Designing an antibody against a Dabb family protein

A lone tryptophan lies on a strand of the target, a Dabb family protein from Oceanispirochaeta, in a site made of both strands and helices. The structures and binding outcomes here are computed, and none has been measured.

Target: MIKHVVMWTLKDKTKAEELKKAIDSMKGKISSLTDIECGINYNENADCDLVLISMHKTRQDLDAYQVDPIHKEVGVLIGGSVSSRHAVDFEY

Starting antibody Fv: VH: QVHLEESGGGLVKPGGSLRLSCVASGFTFSSYFMSWIRQAPGKGLEWLSYITPSGSVTSNADSMKGRFTISRDNARSSLYLQVHSLRVEDTAVYYCARNDEDFDFVHDLFAHWGQGTLVTVSS VL: QSALTQPPSASGTPGQRVTISCSGSSSDSGRYLMHWYQQLPGTAPKLLIYSDEVGHSGVPDRFSGSRSGTSASLAISGLRSEDEADYYCAAIDIDGNQTVFGTGTKVTVL

Predicted complex (target, then binder):
């Protein structure tokens, strides 16, 4: 099992709900995506504004998820809205 | 120090085949998308193909489908391009490049390139 | 065929500003990020600008990028002789699942 965790700083924090909605919309639509959730930071002292946590059965499924057209459409929206990105992938 | 070194180029007749190789070092090869990009003499850059970190998914430029096959051996930190049915217009320097991740998710950024291997297709 | 068209050449004298355009014809042309590469004679390409406007590590501030819709621009301020090179824009073609390079622009310093 693989977890893919990505944290972003937003250019405009008022966009957080729109971005969360786009990320959550992938749930159940990509066969290589076992589960996904998106969180909006509530802590004024934290470094990042938004987090994505996705789950995949294998590294091959993470690969397939990253090239899926639905993921790419969301990725373009995210890429235009963020000013920093941090990621970690791990087996569990 | 990220390093990419291509090999396997050379002179080949039209209709022939070659296998190009790229040996990677200085990074965890199995964690990165990899690409082949070529440049014909006096011409621009042409993206050919990428392969995902596990090797499970590939994508090829429309003009290359059916003749070029990208593959990888993560245990050997090596990327390959098998080229078939070579034509004179396939004469080019072939570059290995690492797809880098930035803001946009889509792994379309190339910050690290090899120095290229020359393929010459001539009678 | 290329979806990203650049002028074949541009020129200037030392100290001038040179601007290179890159025009897209892709169906998603307002939705992708543009990257720019410099290729000095006899060398592999080098990443210069990514995500429309972000300078890669070690790239002087006199290189700047911008994008409006399907059209992108690279500007070289304070032109120097070492800037004489070929320059390529690049972006993803989402529908084709491919990276597309521009046609290339040769910059000459007079």
């Amino acid at each position: 099992m693989i977890k893919h965790v990505v944290m972003w700083t937003l250019k405009d924090k008022t966009k957080a709900e729109e971005l969360k909605k786009a990320i959550d919309s992938m749930k159940g639509k990509i066969s290589s995506l076992t589960d996904i959730e998106c969180g909006i930071n509530y802590n004024e002292n934290a470094d990042c504004d938004l987090v994505l946590i996705s789950m995949h059965k294998t590294r091959q499924d993470l690969d397939a998820y990253q090239v899926d057209p639905i993921h790419k459409e969301v990725g373009v929206l995210i890429g235009g809205s963020v000013s920093s990105r941090h990621a970690v992938d791990f087996e569990y | 120090q990220v390093h990419l070194e291509e090999s396997g180029g050379g002179l080949v007749k039209p209709g022939g085949s070659l296998r190009l190789s790229c040996v990677a070092s200085g990074f965890t090869f199995s964690s990165y998308f990899m690409s082949w990009i070529r440049q014909a003499p006096g011409k621009g850059l042409e993206w050919l193909s990428y392969i995902t970190p596990s090797g499970s998914v590939t994508s090829n430029a429309d003009s290359m489908k059916g003749r070029f096959t990208i593959s990888r051996d993560n245990a050997r930190s090596s990327l390959y391009l098998q080229v078939h049915s070579l034509r004179v217009e396939d004469t080019a320097v072939y570059y290995c490049a690492r797809n880098d991740e930035d803001f946009d998710f889509v792994h379309d950024l190339f910050a690290h390139w090899g120095q290229g291997t020359l393929v010459t297709v001539s009678s | 065929q290329s979806a990203l068209t650049q002028p074949p050449s541009a020129s200037g004298t030392p100290g001038q500003r040179v601007t290179i355009s890159c025009s897209g014809s892709s169906s998603d042309s307002g939705r992708y990020l543009m990257h720019w590469y410099q290729q000095l004679p006899g060398t592999a390409p080098k990443l210069l600008i990514y995500s429309d406007e972000v300078g890669h590590s070690g790239v002087p501030d006199r290189f700047s990028g911008s994008r409006s819709g399907t059209s992108a621009s690279l500007a070289i301020s304070g032109l120097r002789s070492e800037d004489e090179a070929d320059y390529y824009c690049a972006a993803i073609d989402i529908d084709g699942n491919q990276t597309v390079f521009g046609t290339g622009t040769k910059v000459t310093v007079l």

Numbering runs sequentially along each chain. Antibody residues are marked VH or VL, and all others belong to the target. Each mutant is made from the best design so far and compared with it.

1. VH phenylalanine 103, in CDR-H3, rests against Val82, Ser83 and Ser84. Gain, loss or no change from mutating it to alanine? Prediction: essentially no change, and phenylalanine stays. Alanine only grazes Gly79, and VH Phe105 loses its packing too, so the contacts do not explain this tolerance.

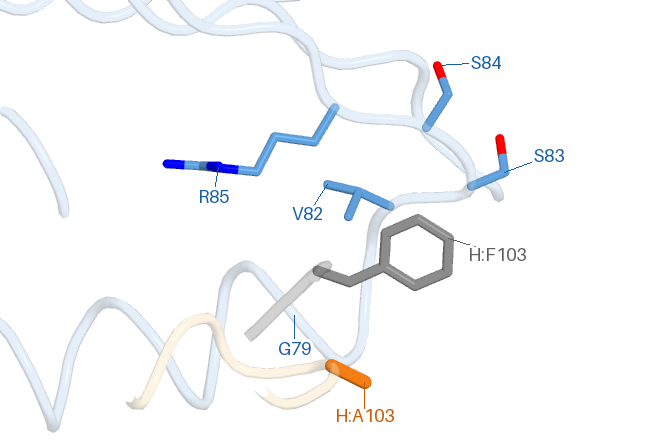
VH phenylalanine 103 to alanine near Val82, Ser83 and Ser84, with the old side chain gray, the new one orange and target residues blue. Each close-up shows one of several predicted models, with close polar atoms joined by dashes; a bond that most other predictions lack is treated as absent in the text.

2. VH serine 54, in CDR-H2, hydrogen-bonds to Asp63 through both side chain and backbone. Is the threonine mutant worth pursuing for binding? Prediction: yes, it binds far better and becomes the best design so far. Threonine keeps both bonds and packs against Arg59, Gln60 and Asp63. Its extra methyl group probably fills space along the helix without sacrificing the hydroxyl.

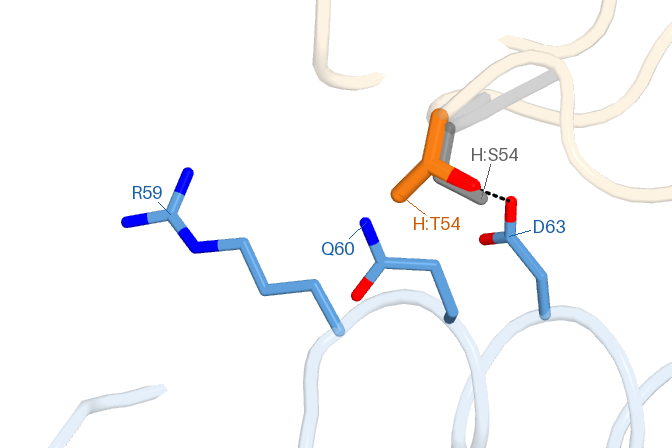
VH serine 54 to threonine, with Arg59, Gln60 and Asp63.

3. VH Thr54 grips Asp63, VH Val57 touches Val67, and VL Arg31 meets Glu73 and Val76. Do VH threonine 54 to tyrosine, VH valine 57 to phenylalanine and VL arginine 31 to lysine together raise affinity? Prediction: no, it is about unchanged, and none is kept. Tyrosine trades its side-chain bond to Asp63 for one to Arg59, phenylalanine covers more helix, and lysine preserves the Glu73 salt bridge. Gains and losses may cancel.

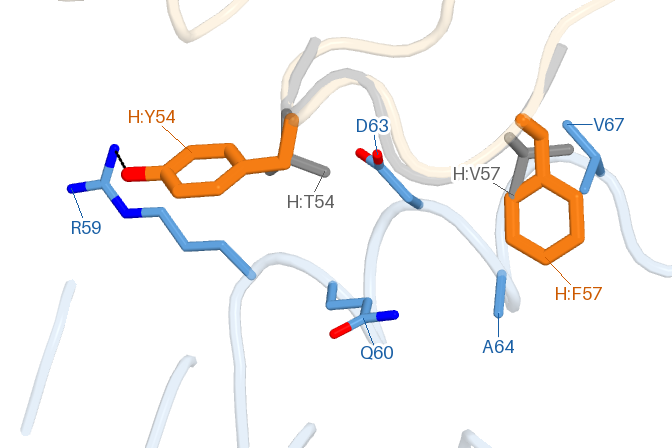
VH threonine 54 to tyrosine and valine 57 to phenylalanine, with Arg59, Asp63 and Val67.

4. VH Phe33 touches Val67, VH Asp104 skims Gly75, Val76 and Gly79, and VL Ile94 has no steady contact. How do VH phenylalanine 33 to tryptophan, VH aspartate 104 to tryptophan and VL isoleucine 94 to valine alter the interaction? Prediction: it is enhanced, and all three are carried forward. VH Trp104 nestles among Trp8, Met26, Leu52, His71, Val74, Gly75 and Ile78 and hydrogen-bonds to His71. VH Trp33 adds Gln66, while VL Val94 brushes Lys72. Filling that largely hydrophobic pocket is a plausible cause, though no mutation is tested alone.

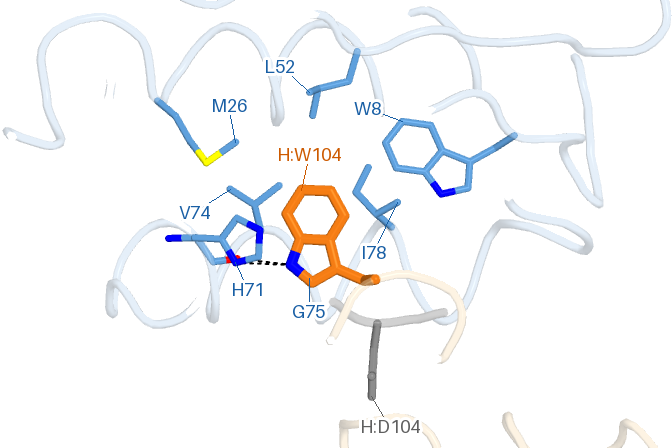
VH aspartate 104 to tryptophan, with Trp8, Met26, Leu52, His71 and Ile78.

5. VH Tyr50 grazes Val67, VH Phe103 lies along Val82 to Ser84 with a backbone bond to Trp8, and VH Val106 touches Gln66. Do VH tyrosine 50 to leucine, phenylalanine 103 to tyrosine and valine 106 to isoleucine weaken or strengthen binding? Prediction: they weaken it greatly and are dropped. The Trp8 bond and Gln66 contact vanish, leucine makes no steady contact, and VH Phe105 leaves Lys72 and Gly75. CDR-H3 may have shifted, but no single mutation can be blamed.

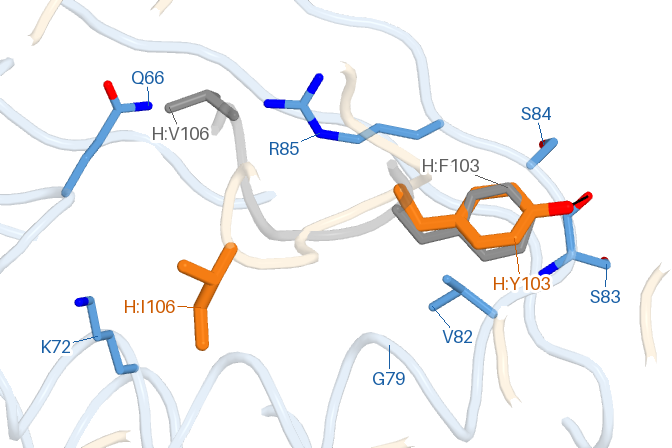
VH phenylalanine 103 to tyrosine and valine 106 to isoleucine, with Gln66, Lys72 and Val82 to Arg85.

6. VH threonine 52, in CDR-H2, now packs against Asp63 without a hydrogen bond. Gain, loss or no change from mutating it to serine? Prediction: a gain, giving a new best design so far. Serine hydrogen-bonds to Asp63, and VH Thr54 and VH Val57 also close against that residue. Shedding a methyl group probably lets the loop settle around the carboxylate.

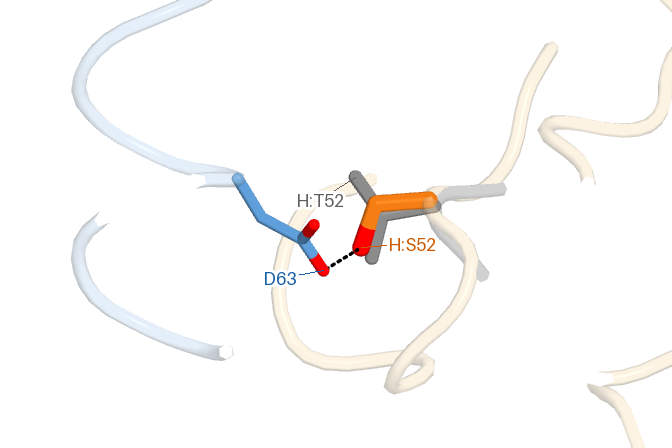
VH threonine 52 to serine, with Asp63.

7. VH Pro53 just reaches Asp63, while VH Ala111 and VL Val94 have no steady contact. Is a mutant combining VH proline 53 to serine, VH alanine 111 to glycine and VL valine 94 to isoleucine worth pursuing? Prediction: not for binding, which stays about level, so it is set aside. VL Ile94 gains Val76 packing and a backbone bond to Lys72, while the other two add no contacts.

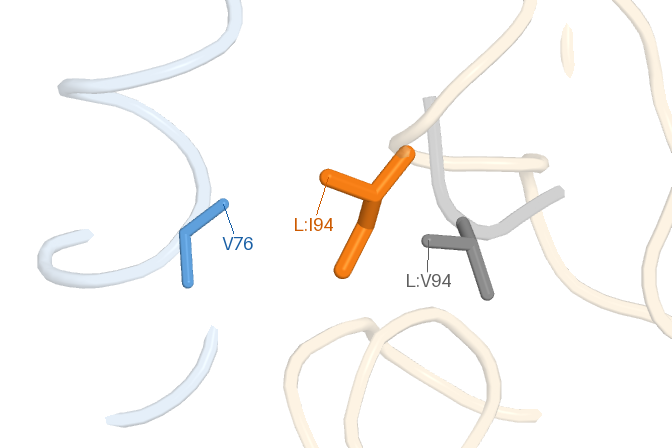
VL valine 94 to isoleucine, with Val76.

8. VH Pro53 sits between the two hydroxyl side chains that hold Asp63, scarcely touching it. Does VH proline 53 to serine, on its own, raise affinity? Prediction: no, it reduces affinity, and proline stays. Serine makes the same faint contact, so contacts do not explain the loss. Proline may help shape the loop, and the accompanying mutations in mutant 7 may have offset its removal.

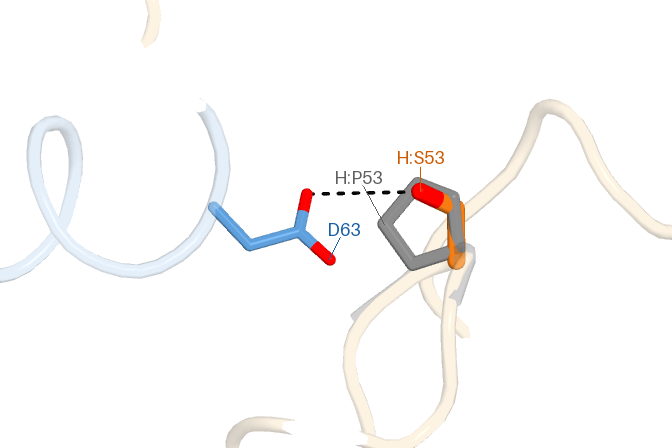
VH proline 53 to serine, with Asp63.

9. VL aspartate 52, in CDR-L2, has no steady target contact. How does mutating it to asparagine alter the interaction? Prediction: it is essentially unaltered, and aspartate stays. Asparagine finds no partner either, so this charge seems to matter little.

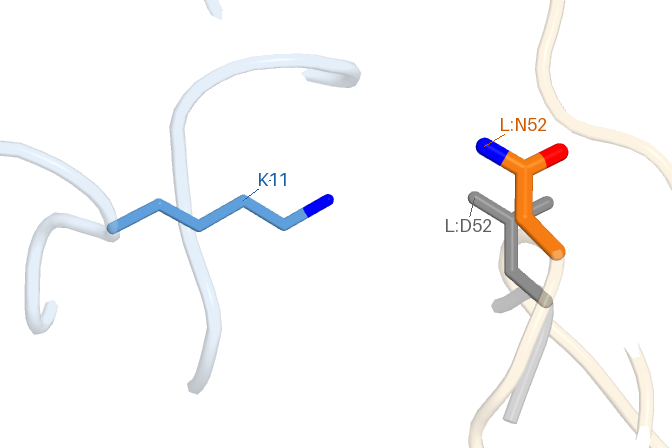
VL aspartate 52 to asparagine, with Lys11.

10. VH Pro53 brushes Asp63, while VL Val54 and VL Asp95 make no lasting contact. Do VH proline 53 to serine, VL valine 54 to methionine and VL aspartate 95 to serine weaken or strengthen binding? Prediction: they weaken it and are dropped. None changes its contacts. Losing proline, already costly alone, is the likeliest cause.

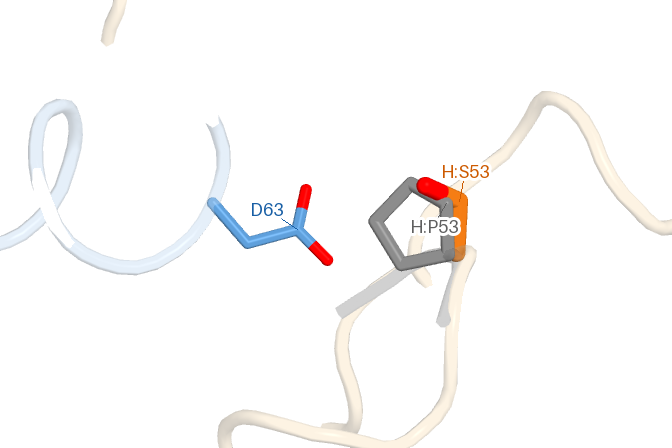
VH proline 53 to serine, with Asp63.

11. VH Trp33 covers Asp63, Gln66 and Val67, VH Thr54 bonds to Asp63, and VH Trp104 fills the pocket beside Trp8. Gain, loss or no change from VH tryptophan 33 to arginine, threonine 54 to arginine and tryptophan 104 to leucine? Prediction: a large loss, and all are discarded. The antibody can no longer be placed reliably on the target, so new contacts are unknown. Replacing three well-engaged side chains probably removes too much support.

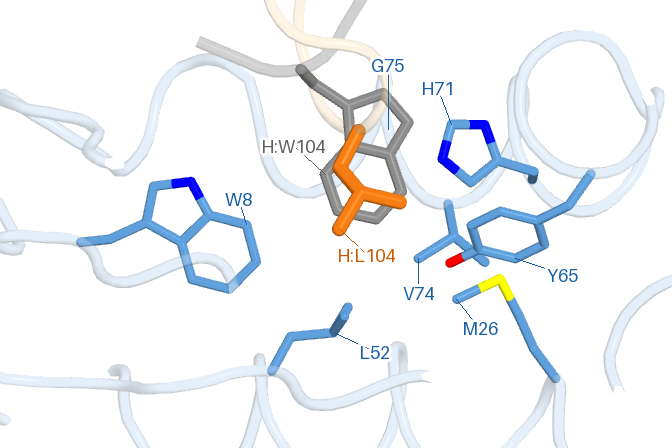
VH tryptophan 104 to leucine, with Trp8, Met26, Leu52 and His71.

12. VH Phe103 lies along Val82 to Ser84, VH Phe105 touches Lys72 and Gly75, and VL Tyr32 touches Val76. Is a mutant with VH phenylalanine 103 to tyrosine, VH phenylalanine 105 to glutamate and VL tyrosine 32 to alanine worth pursuing? Prediction: no, it binds far worse and is dropped. Tyrosine adds a bond to Ser83, and glutamate reaches His4 and Val6 and forms a salt bridge with Arg85. However, alanine hardly meets Val76, and VH Trp104 loses a bond to His71. New polar contacts apparently cannot replace aromatic packing on the helix.

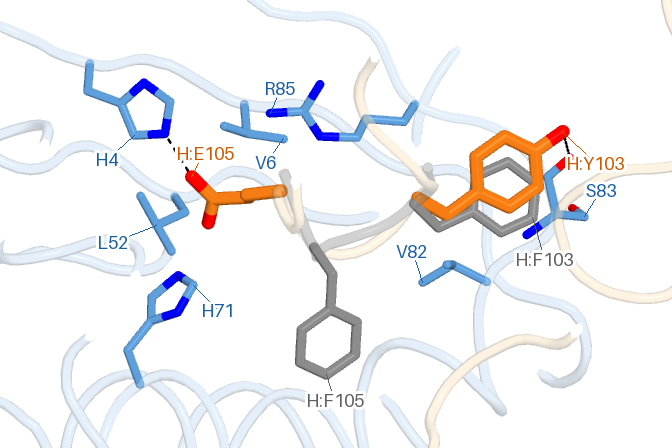
VH phenylalanine 103 to tyrosine and phenylalanine 105 to glutamate, with His4, Val6, Ser83 and Arg85.

13. VL aspartate 95, in CDR-L3, has no steady contact. Does mutating it alone to serine raise affinity? Prediction: no, affinity is about unchanged, and aspartate stays. Serine does not engage the target either, which probably explains the indifference.

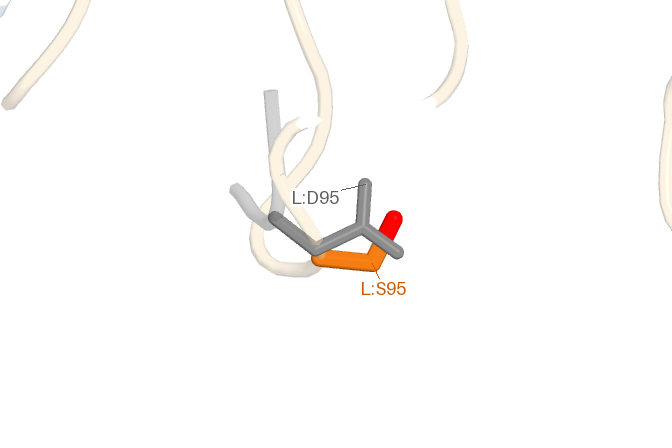
VL aspartate 95 to serine, with no target residue close enough to draw.

14. VL valine 54, in CDR-L2, also lacks a steady contact. How does mutating it alone to methionine alter the interaction? Prediction: it is much the same, and valine stays. The longer side chain gains no hold. With mutant 13, this further implicates the proline mutation in mutant 10.

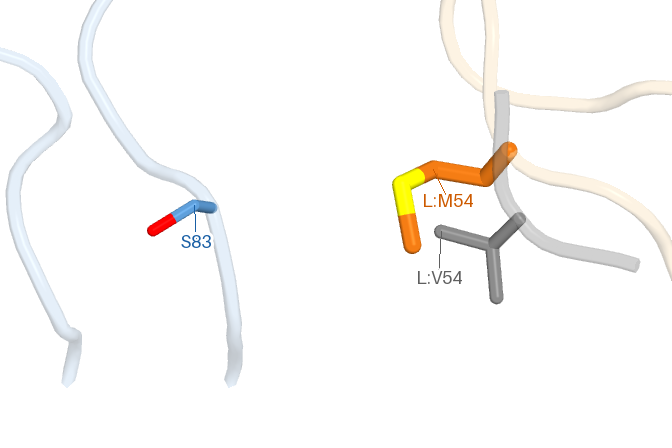
VL valine 54 to methionine, with Ser83.

15. VH phenylalanine 103 packs along Val82 to Ser84, and its backbone bonds to Trp8 and Arg85. Does mutating it to tryptophan weaken or strengthen binding? Prediction: neither, and phenylalanine stays. Tryptophan loses the Arg85 bond but packs against that residue and bonds to the Val82 backbone. With alanine also tolerated earlier, size seems to count for little here.

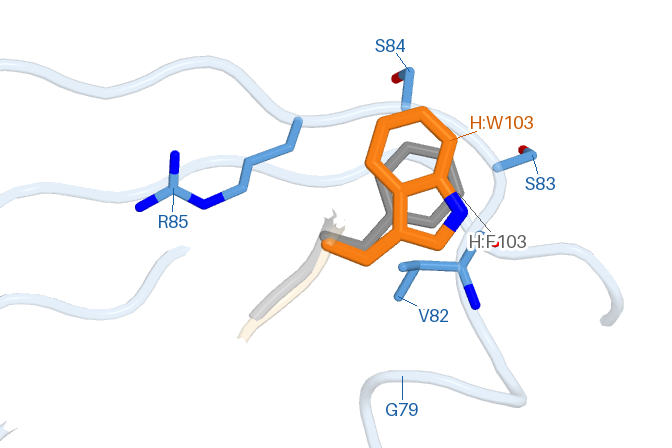
VH phenylalanine 103 to tryptophan, with Val82, Ser83, Ser84 and Arg85.

16. VH Trp104 occupies the pocket, VH Val106 touches Gln66, and VL Asp52 has no steady contact. Gain, loss or no change from VH tryptophan 104 to threonine, VH valine 106 to leucine and VL aspartate 52 to glutamate? Prediction: a large loss, and none is kept. Threonine reaches only Gly75 and Gly79, leucine moves to Lys72, and glutamate finds no partner. Withdrawing the large ring from the pocket is the likeliest cause, although it is not isolated.

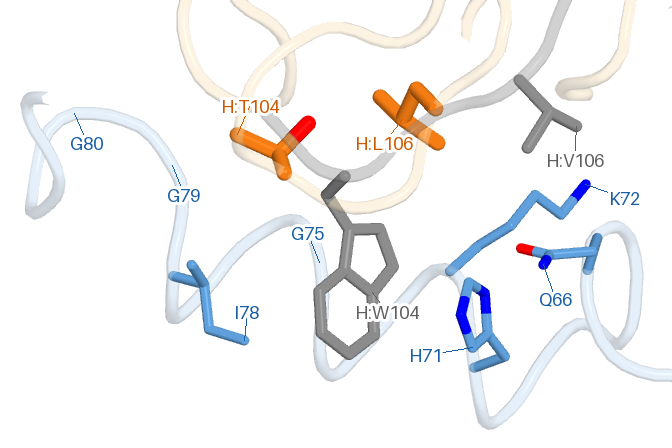
VH tryptophan 104 to threonine and valine 106 to leucine, with Gln66, His71, Lys72, Gly75 and Gly79.

The overall best is mutant 6, which has a confidently modelled interface and is predicted to bind far better than the start. It carries VH Trp33, VH Ser52, VH Thr54, VH Trp104 and VL Val94.

Final design: VH: QVHLEESGGGLVKPGGSLRLSCVASGFTFSSYWMSWIRQAPGKGLEWLSYISPTGSVTSNADSMKGRFTISRDNARSSLYLQVHSLRVEDTAVYYCARNDEDFWFVHDLFAHWGQGTLVTVSS VL: QSALTQPPSASGTPGQRVTISCSGSSSDSGRYLMHWYQQLPGTAPKLLIYSDEVGHSGVPDRFSGSRSGTSASLAISGLRSEDEADYYCAAIDVDGNQTVFGTGTKVTVL

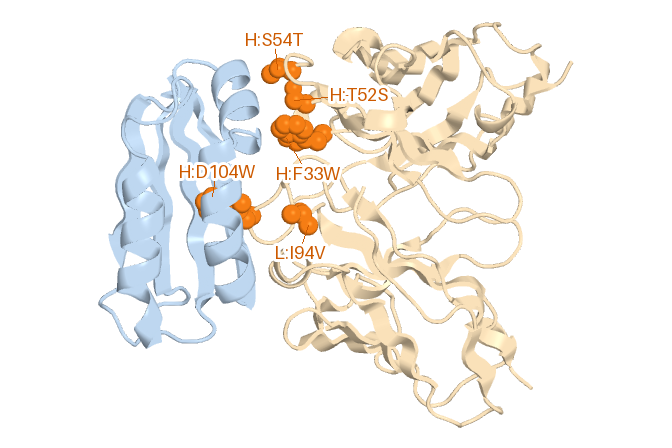
The final complex, with the target pale blue, the antibody pale orange and the side chains that differ from the start as orange spheres.

The predictions favor small hydroxyl side chains around Asp63, namely serine at VH 52 and threonine at VH 54, with proline between them. They also favor a large aromatic at VH 104 in the pocket lined by Trp8, Met26, Leu52 and His71, though that evidence comes from combined mutations. Aromatics at VH 33, VH 105 and VL 32 cover the helical surface, and VH Glu101 pairs with Arg85.

The predictions argue against replacing VH Pro53, and against combinations that shrink VH Trp104, swap those aromatics for charged or tiny residues, or pair VH Tyr103 with other CDR-H3 mutations. Resizing VH 103 alone, or making the single mutations tried at VL 52, 54 and 95, offers little expected benefit.